Q: The target is a bacterial HTH arsR-type domain-containing protein, with this sequence: MESVFHALAHPARRQALRYLARESLTAGDLAARFDAAAPTMSRHFSILKEADLIREERRGTSRVYSLNASLAEEVLASVMTLLAIEKDAPE

The starting design is a 69-residue minibinder: SIEKIIKKLKKLEKKFSDNKDMRDMIKRKIRRVKEIREGGEEDSEEAQKKLKEIVIEVIDALIEYIENN

This is the structural model for those sequences.
């Protein structure tokens, strides 16, 4: 879960998730939505993939990303805990 | 699940009761989620897209809140 919060700490990565919430996109199409250089976007997508926030599927020569919706609900719960909204136990 | 999401949004609304902007944003999300539930299965893929968008928007708003407070 710590890697998930790290992955969410950058606005571009959160915006990538918002695009993927609407549709699955190839790596190229997703990167094209941003003003950053291709290597920068590739690094962002790797961080999201390592956190399991997005899934990668190879379709021939293309890489297609999609949102991990199950984890998104878990992430919501975890952010709420971080804010002490769902905190159940003393530390 | 849509019911779990509604429950979490209601907890957020209560916790942010003293923060009008956050509370009002959360109320709008609750309304949108309830509309998805009541719209039936007309476009279940479309409904899931809308639900995913709402969850991500709430996460984004919460992280932005953390960064500013």
């Amino acid at each position: 879960m710590e890697s998930v919060f790290h992955a969410l700490a950058h606005p571009a990565r959160r915006q990538a998730l918002r695009y993927l919430a609407r549709e699955s996109l190839t790596a190229g199409d997703l990167a094209a939505r941003f003003d950053a250089a291709a290597p920068t976007m590739s690094r962002h997508f790797s961080i999201l993939k390592e956190a399991d926030l997005i899934r990668e599927e190879r379709r021939g020569t293309s890489r297609v990303y999609s949102l991990n919706a199950s984890l998104a609900e878990e992430v919501l719960a975890s952010v709420m805990t971080l804010l002490a909204i769902e905190k159940d136990a003393p530390e | 699940s849509i019911e779990k999401i509604i429950k979490k949004l209601k907890k957020l609304e209560k916790k942010f009761s003293d923060n009008k902007d956050m509370r009002d944003m959360i109320k709008r999300k609750i309304r949108r989620v309830k509309e998805i539930r009541e719209g039936g299965e007309e476009d279940s893929e479309e409904a899931q897209k809308k639900l995913k968008e709402i969850v991500i928007e709430v996460i984004d708003a919460l992280i932005e809140y953390i960064e500013n407070n």

Where do they meet?

A: All structures and binding effects here are computed, with none measured experimentally. The binder's first and third helices face a mostly helical site. There the target offers a nonpolar surface, including Leu76, Val79, Met80 and Leu83, and a positively charged stretch formed by Arg14, Arg18 and Arg22.

Q: The starting design is the current lead. What do Lys8Gln, Leu62Lys and Tyr65Arg do to it?

A: Predicted binding is far weaker, with no reliable placement of the binder. Its Lys8 originally lies against target Leu76, Ala77 and Met80 and pairs with Glu86, while its Leu62 and Tyr65 both meet target Leu83. Adding charges against that nonpolar surface is a plausible cause, though the replacements are not separated.

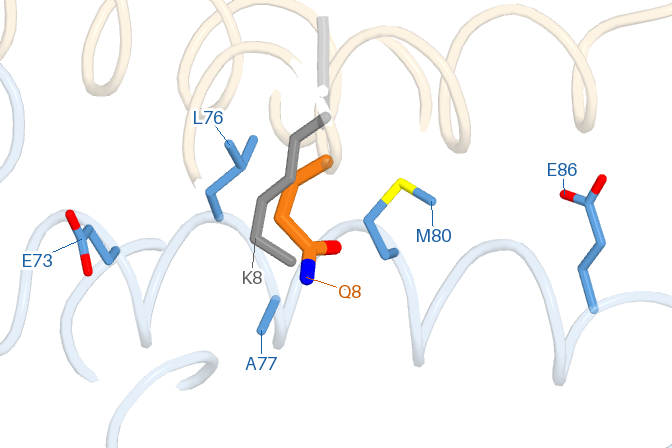
Binder Lys8Gln is shown with the old side chain gray, the new one orange, and target residues including Met80 and Glu86 blue. These views use one predicted model apiece and draw its polar contacts as dashes; a bond that most other predictions lack is treated as absent in the text.

Q: What about Lys8Val with Asp60His?

A: This also gives much weaker predicted binding and no trustworthy complex. In the current lead, Asp60 on the third helix forms salt bridges with target Arg14 and Arg18. Histidine lacks the negative charge for these, and valine cannot pair with target Glu86, so either loss could contribute.

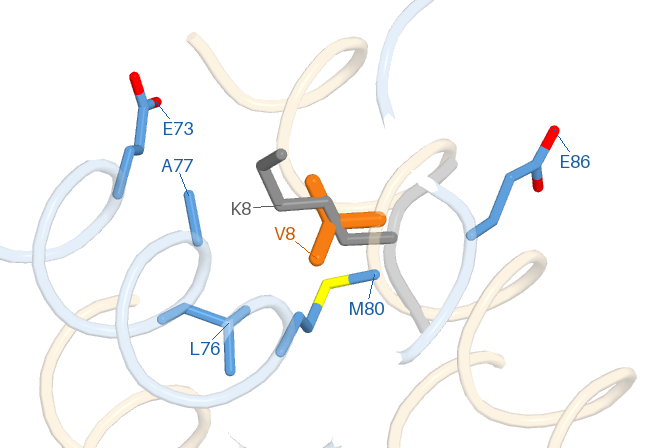
Binder Lys8Val appears with target Leu76, Ala77, Met80 and Glu86.

Q: How do Leu12Asp and Glu53Lys fare together?

A: Predicted binding falls sharply, leaving the binder's position uncertain. Its Leu12 had rested on target Met80, and its Glu53 had formed a salt bridge with target Arg22. Aspartate puts charge into a nonpolar contact, while lysine sets like charges together; both could be unfavorable.

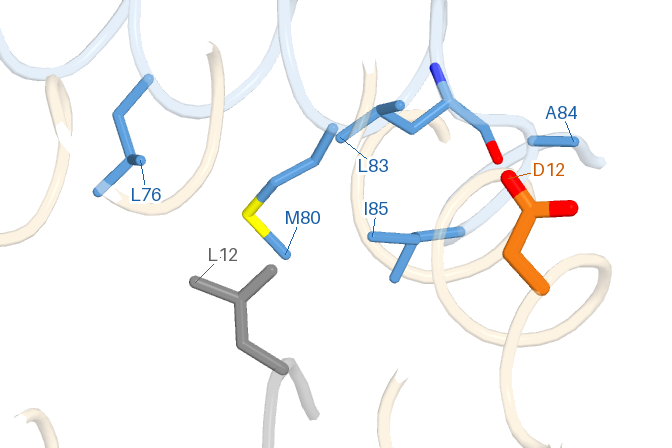
Binder Leu12Asp, overlaid on the earlier design's pose, is shown near target Leu76, Met80 and Leu83.

Q: And Glu53Lys alone?

A: It is enough to make predicted binding far weaker, again without a dependable structure. The likely reason is that attraction to target Arg22 becomes repulsion. The previous trial therefore says little about Leu12Asp itself.

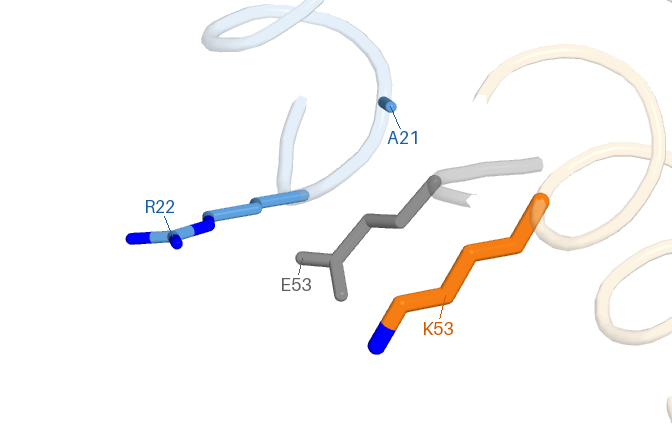
Binder Glu53Lys is drawn beside target Ala21 and Arg22.

Q: What happens with Lys11Gln?

A: Predicted binding is essentially unchanged, so the starting design remains the current lead. Both side chains reach from the first helix to target Met80, suggesting that this contact does not need a positive charge.

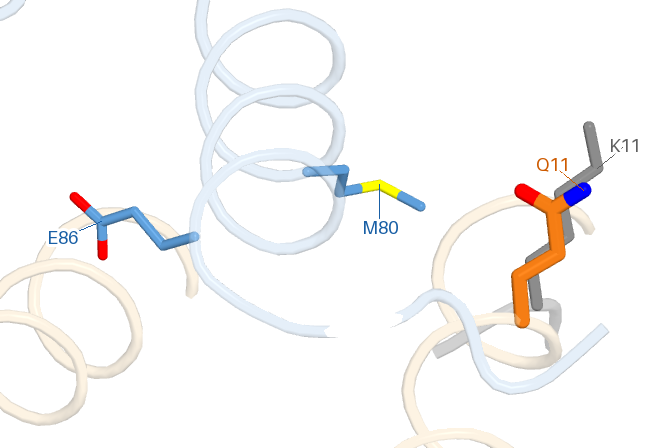
Binder Lys11Gln is shown with target Met80 and Glu86.

Q: What does Lys50Glu do?

A: It strengthens predicted binding, and this variant becomes the current lead. Neither residue at this third-helix position keeps a contact with the target, but binder Glu57 gains a salt bridge to target Arg18. Swapping positive for negative charge may make the helix a better match for the target's arginines.

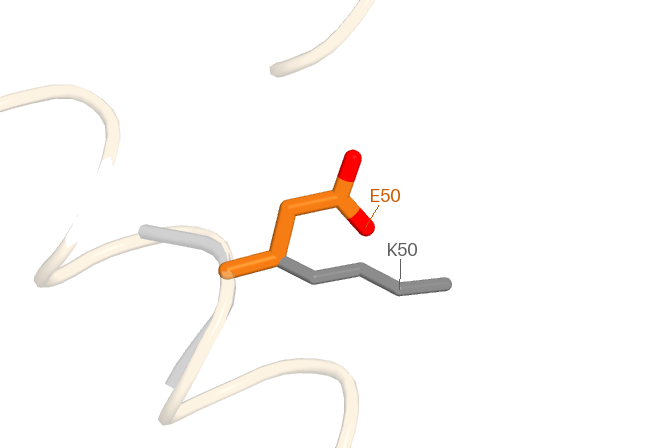
Binder Lys50Glu is shown with no target residue near enough to draw.

Q: How about Phe16Val with Glu64Asp?

A: The pair weakens predicted binding and is not kept. Binder Glu64 has a salt bridge to target Arg14, whereas the shorter aspartate makes no lasting contact, perhaps for lack of reach. Binder position 16 only grazes the target before and after, but its share of the effect is unknown.

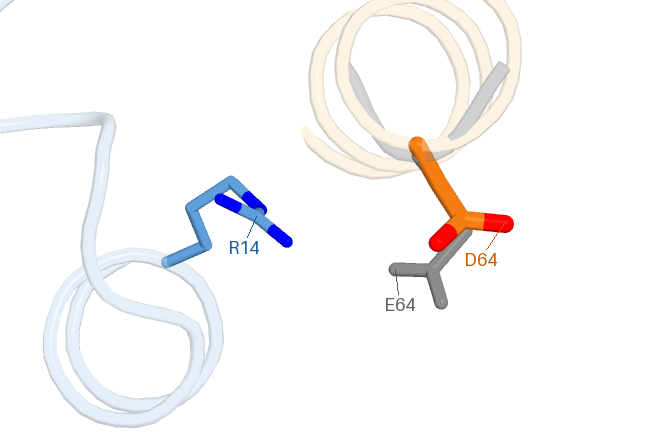
Binder Glu64Asp appears with target Arg14.

Q: What comes of Glu53Ser?

A: Predicted binding is stronger, and serine joins Glu50 in the current lead. Binder Glu53 had pressed against target Ala21 and Arg22, whereas serine only brushes them. The salt bridge to Arg22 disappears, as does the one from binder Glu57 to target Arg18. These losses do not explain the gain, though a small neutral residue may fit here more easily than glutamate or lysine.

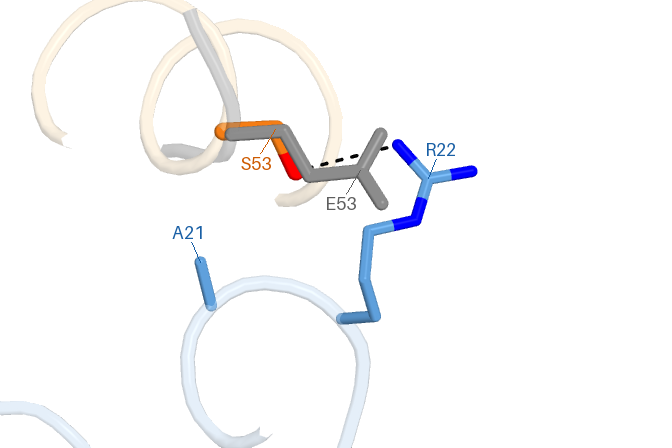
Binder Glu53Ser is shown beside target Ala21 and Arg22.

Q: And the trial of Leu62Ala?

A: Far weaker predicted binding results, so leucine stays. From the third helix it fits against target Val79 and Leu83, which alanine hardly reaches. Other contacts shift too, with binder Leu12 leaving target Met80 and binder Tyr65 leaving target Leu83. Nonpolar bulk seems necessary here, and a few new contacts elsewhere do not compensate.

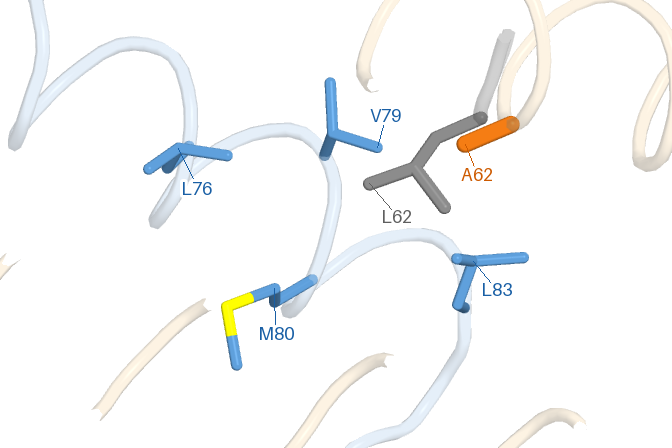
Binder Leu62Ala is drawn among target Leu76, Val79, Met80 and Leu83.

Q: What is the effect of Lys7Arg plus Glu67Gln?

A: Together they make predicted binding stronger, and both enter the current lead. Near the end of the third helix, binder position 67 trades a salt bridge with target Arg14 for a hydrogen bond to the backbone of target Ala9. Glutamine's amide can donate such a bond, which charged glutamate cannot. Binder Glu57 also comes against target Arg18. Binder position 7 has no persistent target contact either way, but an indirect contribution remains possible.

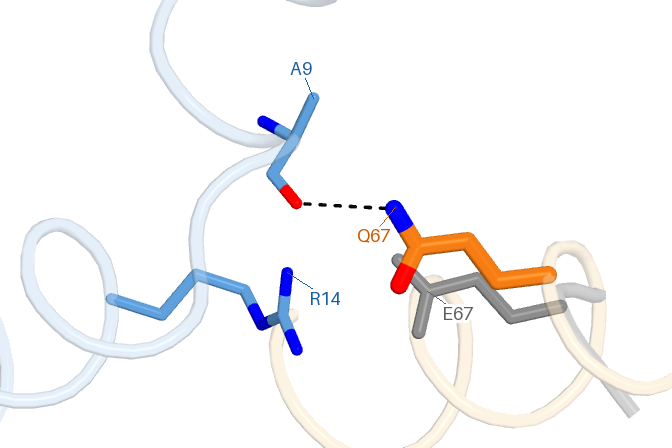
Binder Glu67Gln appears with target Ala9 and Arg14.

Q: What about Glu46Tyr, Asp60Asn and Leu62Lys?

A: Predicted binding is much weaker, and no convincing complex emerges. Binder Glu46 had only skimmed target Arg22. Asparagine removes the charge that pairs with target Arg14 and Arg18, while lysine brings a charge to the target's nonpolar surface. Those two look the likelier causes, though neither is isolated.

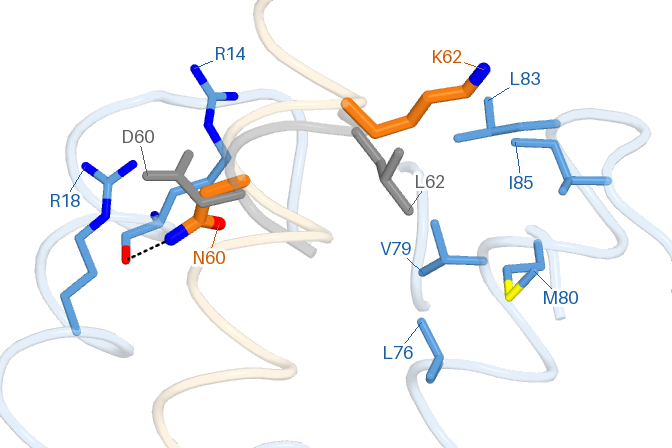
Binder Leu62Lys and Asp60Asn are shown with target residues including Arg14, Arg18, Val79 and Leu83.

Q: How do Lys8Arg, Ile36Val and Ile63Val compare with the current lead?

A: They leave predicted binding about level and are not carried forward. Binder Arg8 keeps contact with target Met80 but lacks lysine's salt bridge to target Glu86. Binder Val63 still meets target Arg14 and adds target Leu8, while position 36, on the binder's second helix, stays out of the interface. Binder Glu50 and Ser53 gain polar contacts with target Arg22, so gains and losses may cancel.

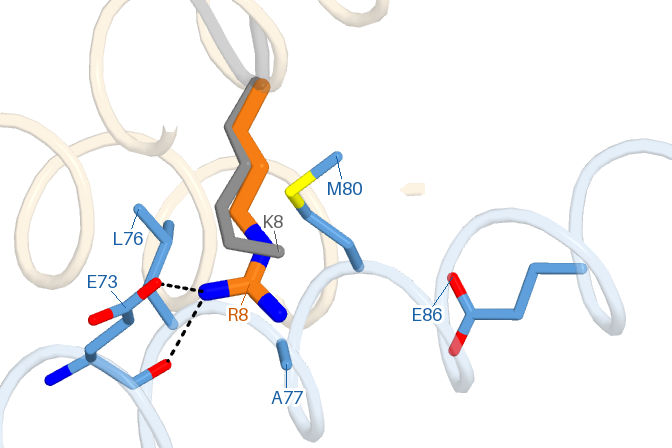
Binder Lys8Arg is drawn near target Leu76, Ala77, Met80 and Glu86.

Q: And Lys8Gln, Leu12Ala and Val58Ala?

A: Stronger predicted binding makes this combination the current lead. Binder Gln8 lies against target Leu76 and Ala77, giving up lysine's contacts with Met80 and Glu86. Binder Ala12 still touches target Met80, and Ala58, like the valine before it, only grazes target Leu76. Binder Leu62 shifts from target Leu83 to Met80, while binder Lys15 takes up Leu83.

Smaller side chains may let the helices settle differently, but no single replacement earns the credit. Since Gln8 is acceptable here, the first trial's result more likely comes from its companions.

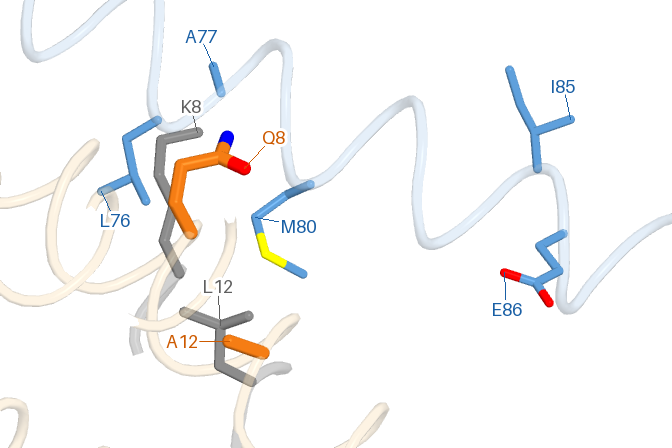
Binder Lys8Gln and Leu12Ala appear with target Leu76, Ala77, Met80, Ile85 and Glu86.

Q: What follows from Lys15His?

A: There is no appreciable change in predicted binding, and lysine stays. Histidine, on the first helix, keeps the contact with target Leu83 and adds target Lys87, while binder Leu62 loses target Met80. The position appears to accept either residue.

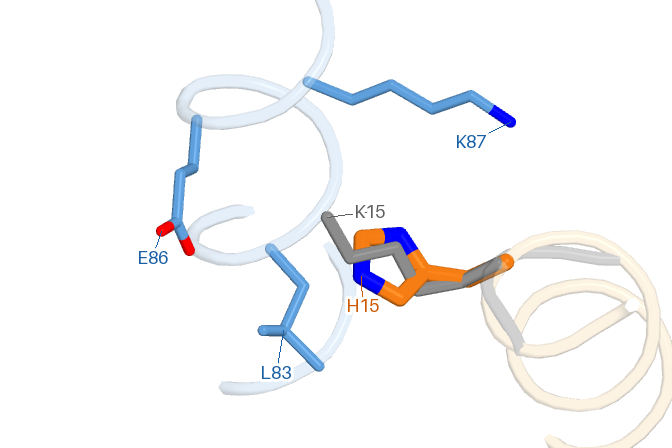
Binder Lys15His is shown with target Leu83, Glu86 and Lys87.

Q: What does Ala12Gln do?

A: It makes predicted binding far weaker, so alanine is retained. Glutamine still touches target Met80; binder Lys15 loses target Leu83, and binder Glu57 gains a salt bridge to target Arg18. The contacts alone do not explain so large a drop. Since leucine and alanine are both accommodated, a polar group may be costly to bury beside this methionine.

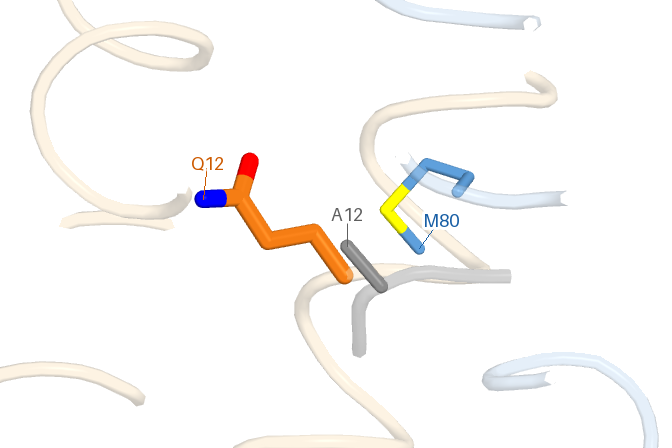
Binder Ala12Gln is drawn beside target Met80.

Q: How does Gln8Arg fare?

A: Predicted binding weakens, and the current lead keeps glutamine. Arginine forms a salt bridge with target Glu86 and reaches target Met80, but leaves Leu76. Meanwhile, binder Ala12 loses target Met80 and binder Ile5 loses target Glu73. The longer side chain may disturb the first helix's fit in this design, although it made little difference when replacing the similarly long lysine in an earlier combination.

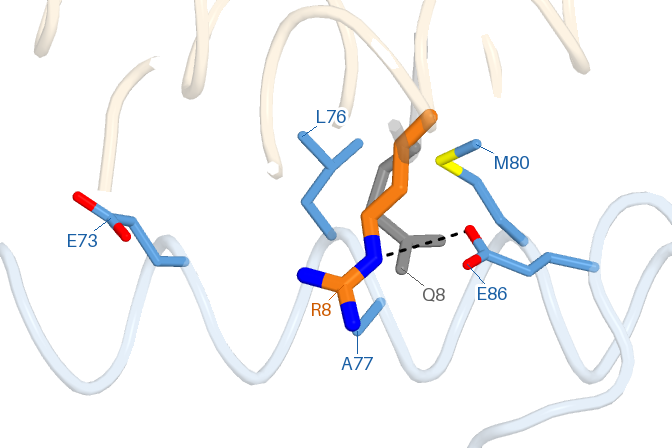
Binder Gln8Arg appears with target Leu76, Ala77, Met80 and Glu86.

Q: What about Ser53Gly with Ile63Met?

A: The pair gives weaker predicted binding, and neither is kept. Binder Gly53 loses serine's light touch on target Arg22, while binder Met63 exchanges target Phe5 for Leu8 and still meets Arg14. Glycine tends to destabilize helices and methionine is more flexible than isoleucine, so either could be responsible.

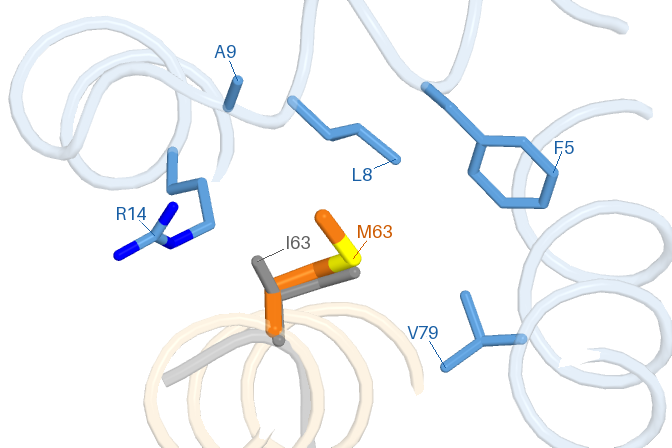
Binder Ile63Met is shown with target residues including Phe5, Leu8 and Arg14.

Q: Which design is best overall?

A: It carries Lys7Arg, Lys8Gln, Leu12Ala, Lys50Glu, Glu53Ser, Val58Ala and Glu67Gln. Its predicted binding is far stronger than the starting design's, and its interface is modelled with confidence.

Its sequence is: SIEKIIRQLKKAEKKFSDNKDMRDMIKRKIRRVKEIREGGEEDSEEAQKELKSIVIEAIDALIEYIQNN

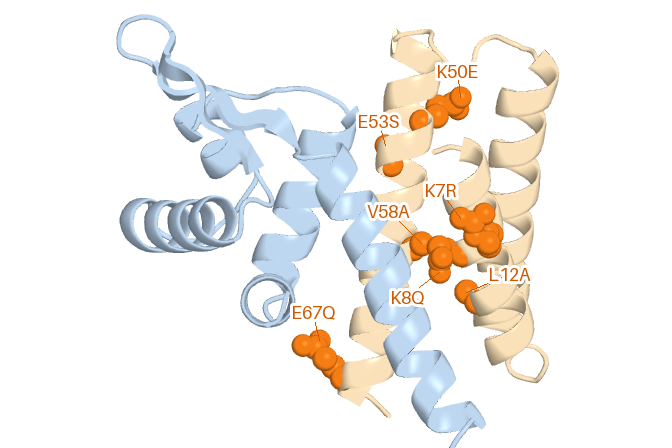
The whole final complex shows the target in pale blue, the binder in pale orange, and side chains that differ from the start as orange spheres.

Q: What does this target want from a binder?

A: The predictions favor a third helix with a nonpolar face. Binder Val55, Ile59, Leu62, Tyr65 and Ile66 cover the target from Ala72 to Leu83, while Ile56 meets target Leu17 and Leu67, and Ile63 meets target Phe5. The clearest case for keeping bulk is binder Leu62.

Beside that face, the best design pairs its negative Asp60 with target Arg14 and Arg18, and its Gln67 hydrogen-bonds to target Arg14 and the Ala9 backbone, though neither position is tested alone. The predictions also prefer glutamate to lysine at binder position 50 and a small serine at 53. On the first helix, they favor neutral Gln8 and small, nonpolar Ala12, as a set with Ala58 on the third.

In the binder, they argue against lysine at 53, glutamine at 12, alanine at 62 and arginine in place of Gln8. From combined replacements, and so less certainly, they also discourage adding charge at 62 or removing it at 60. An extra salt bridge does not by itself ensure stronger predicted binding; the fit against the target's nonpolar surface seems to matter more.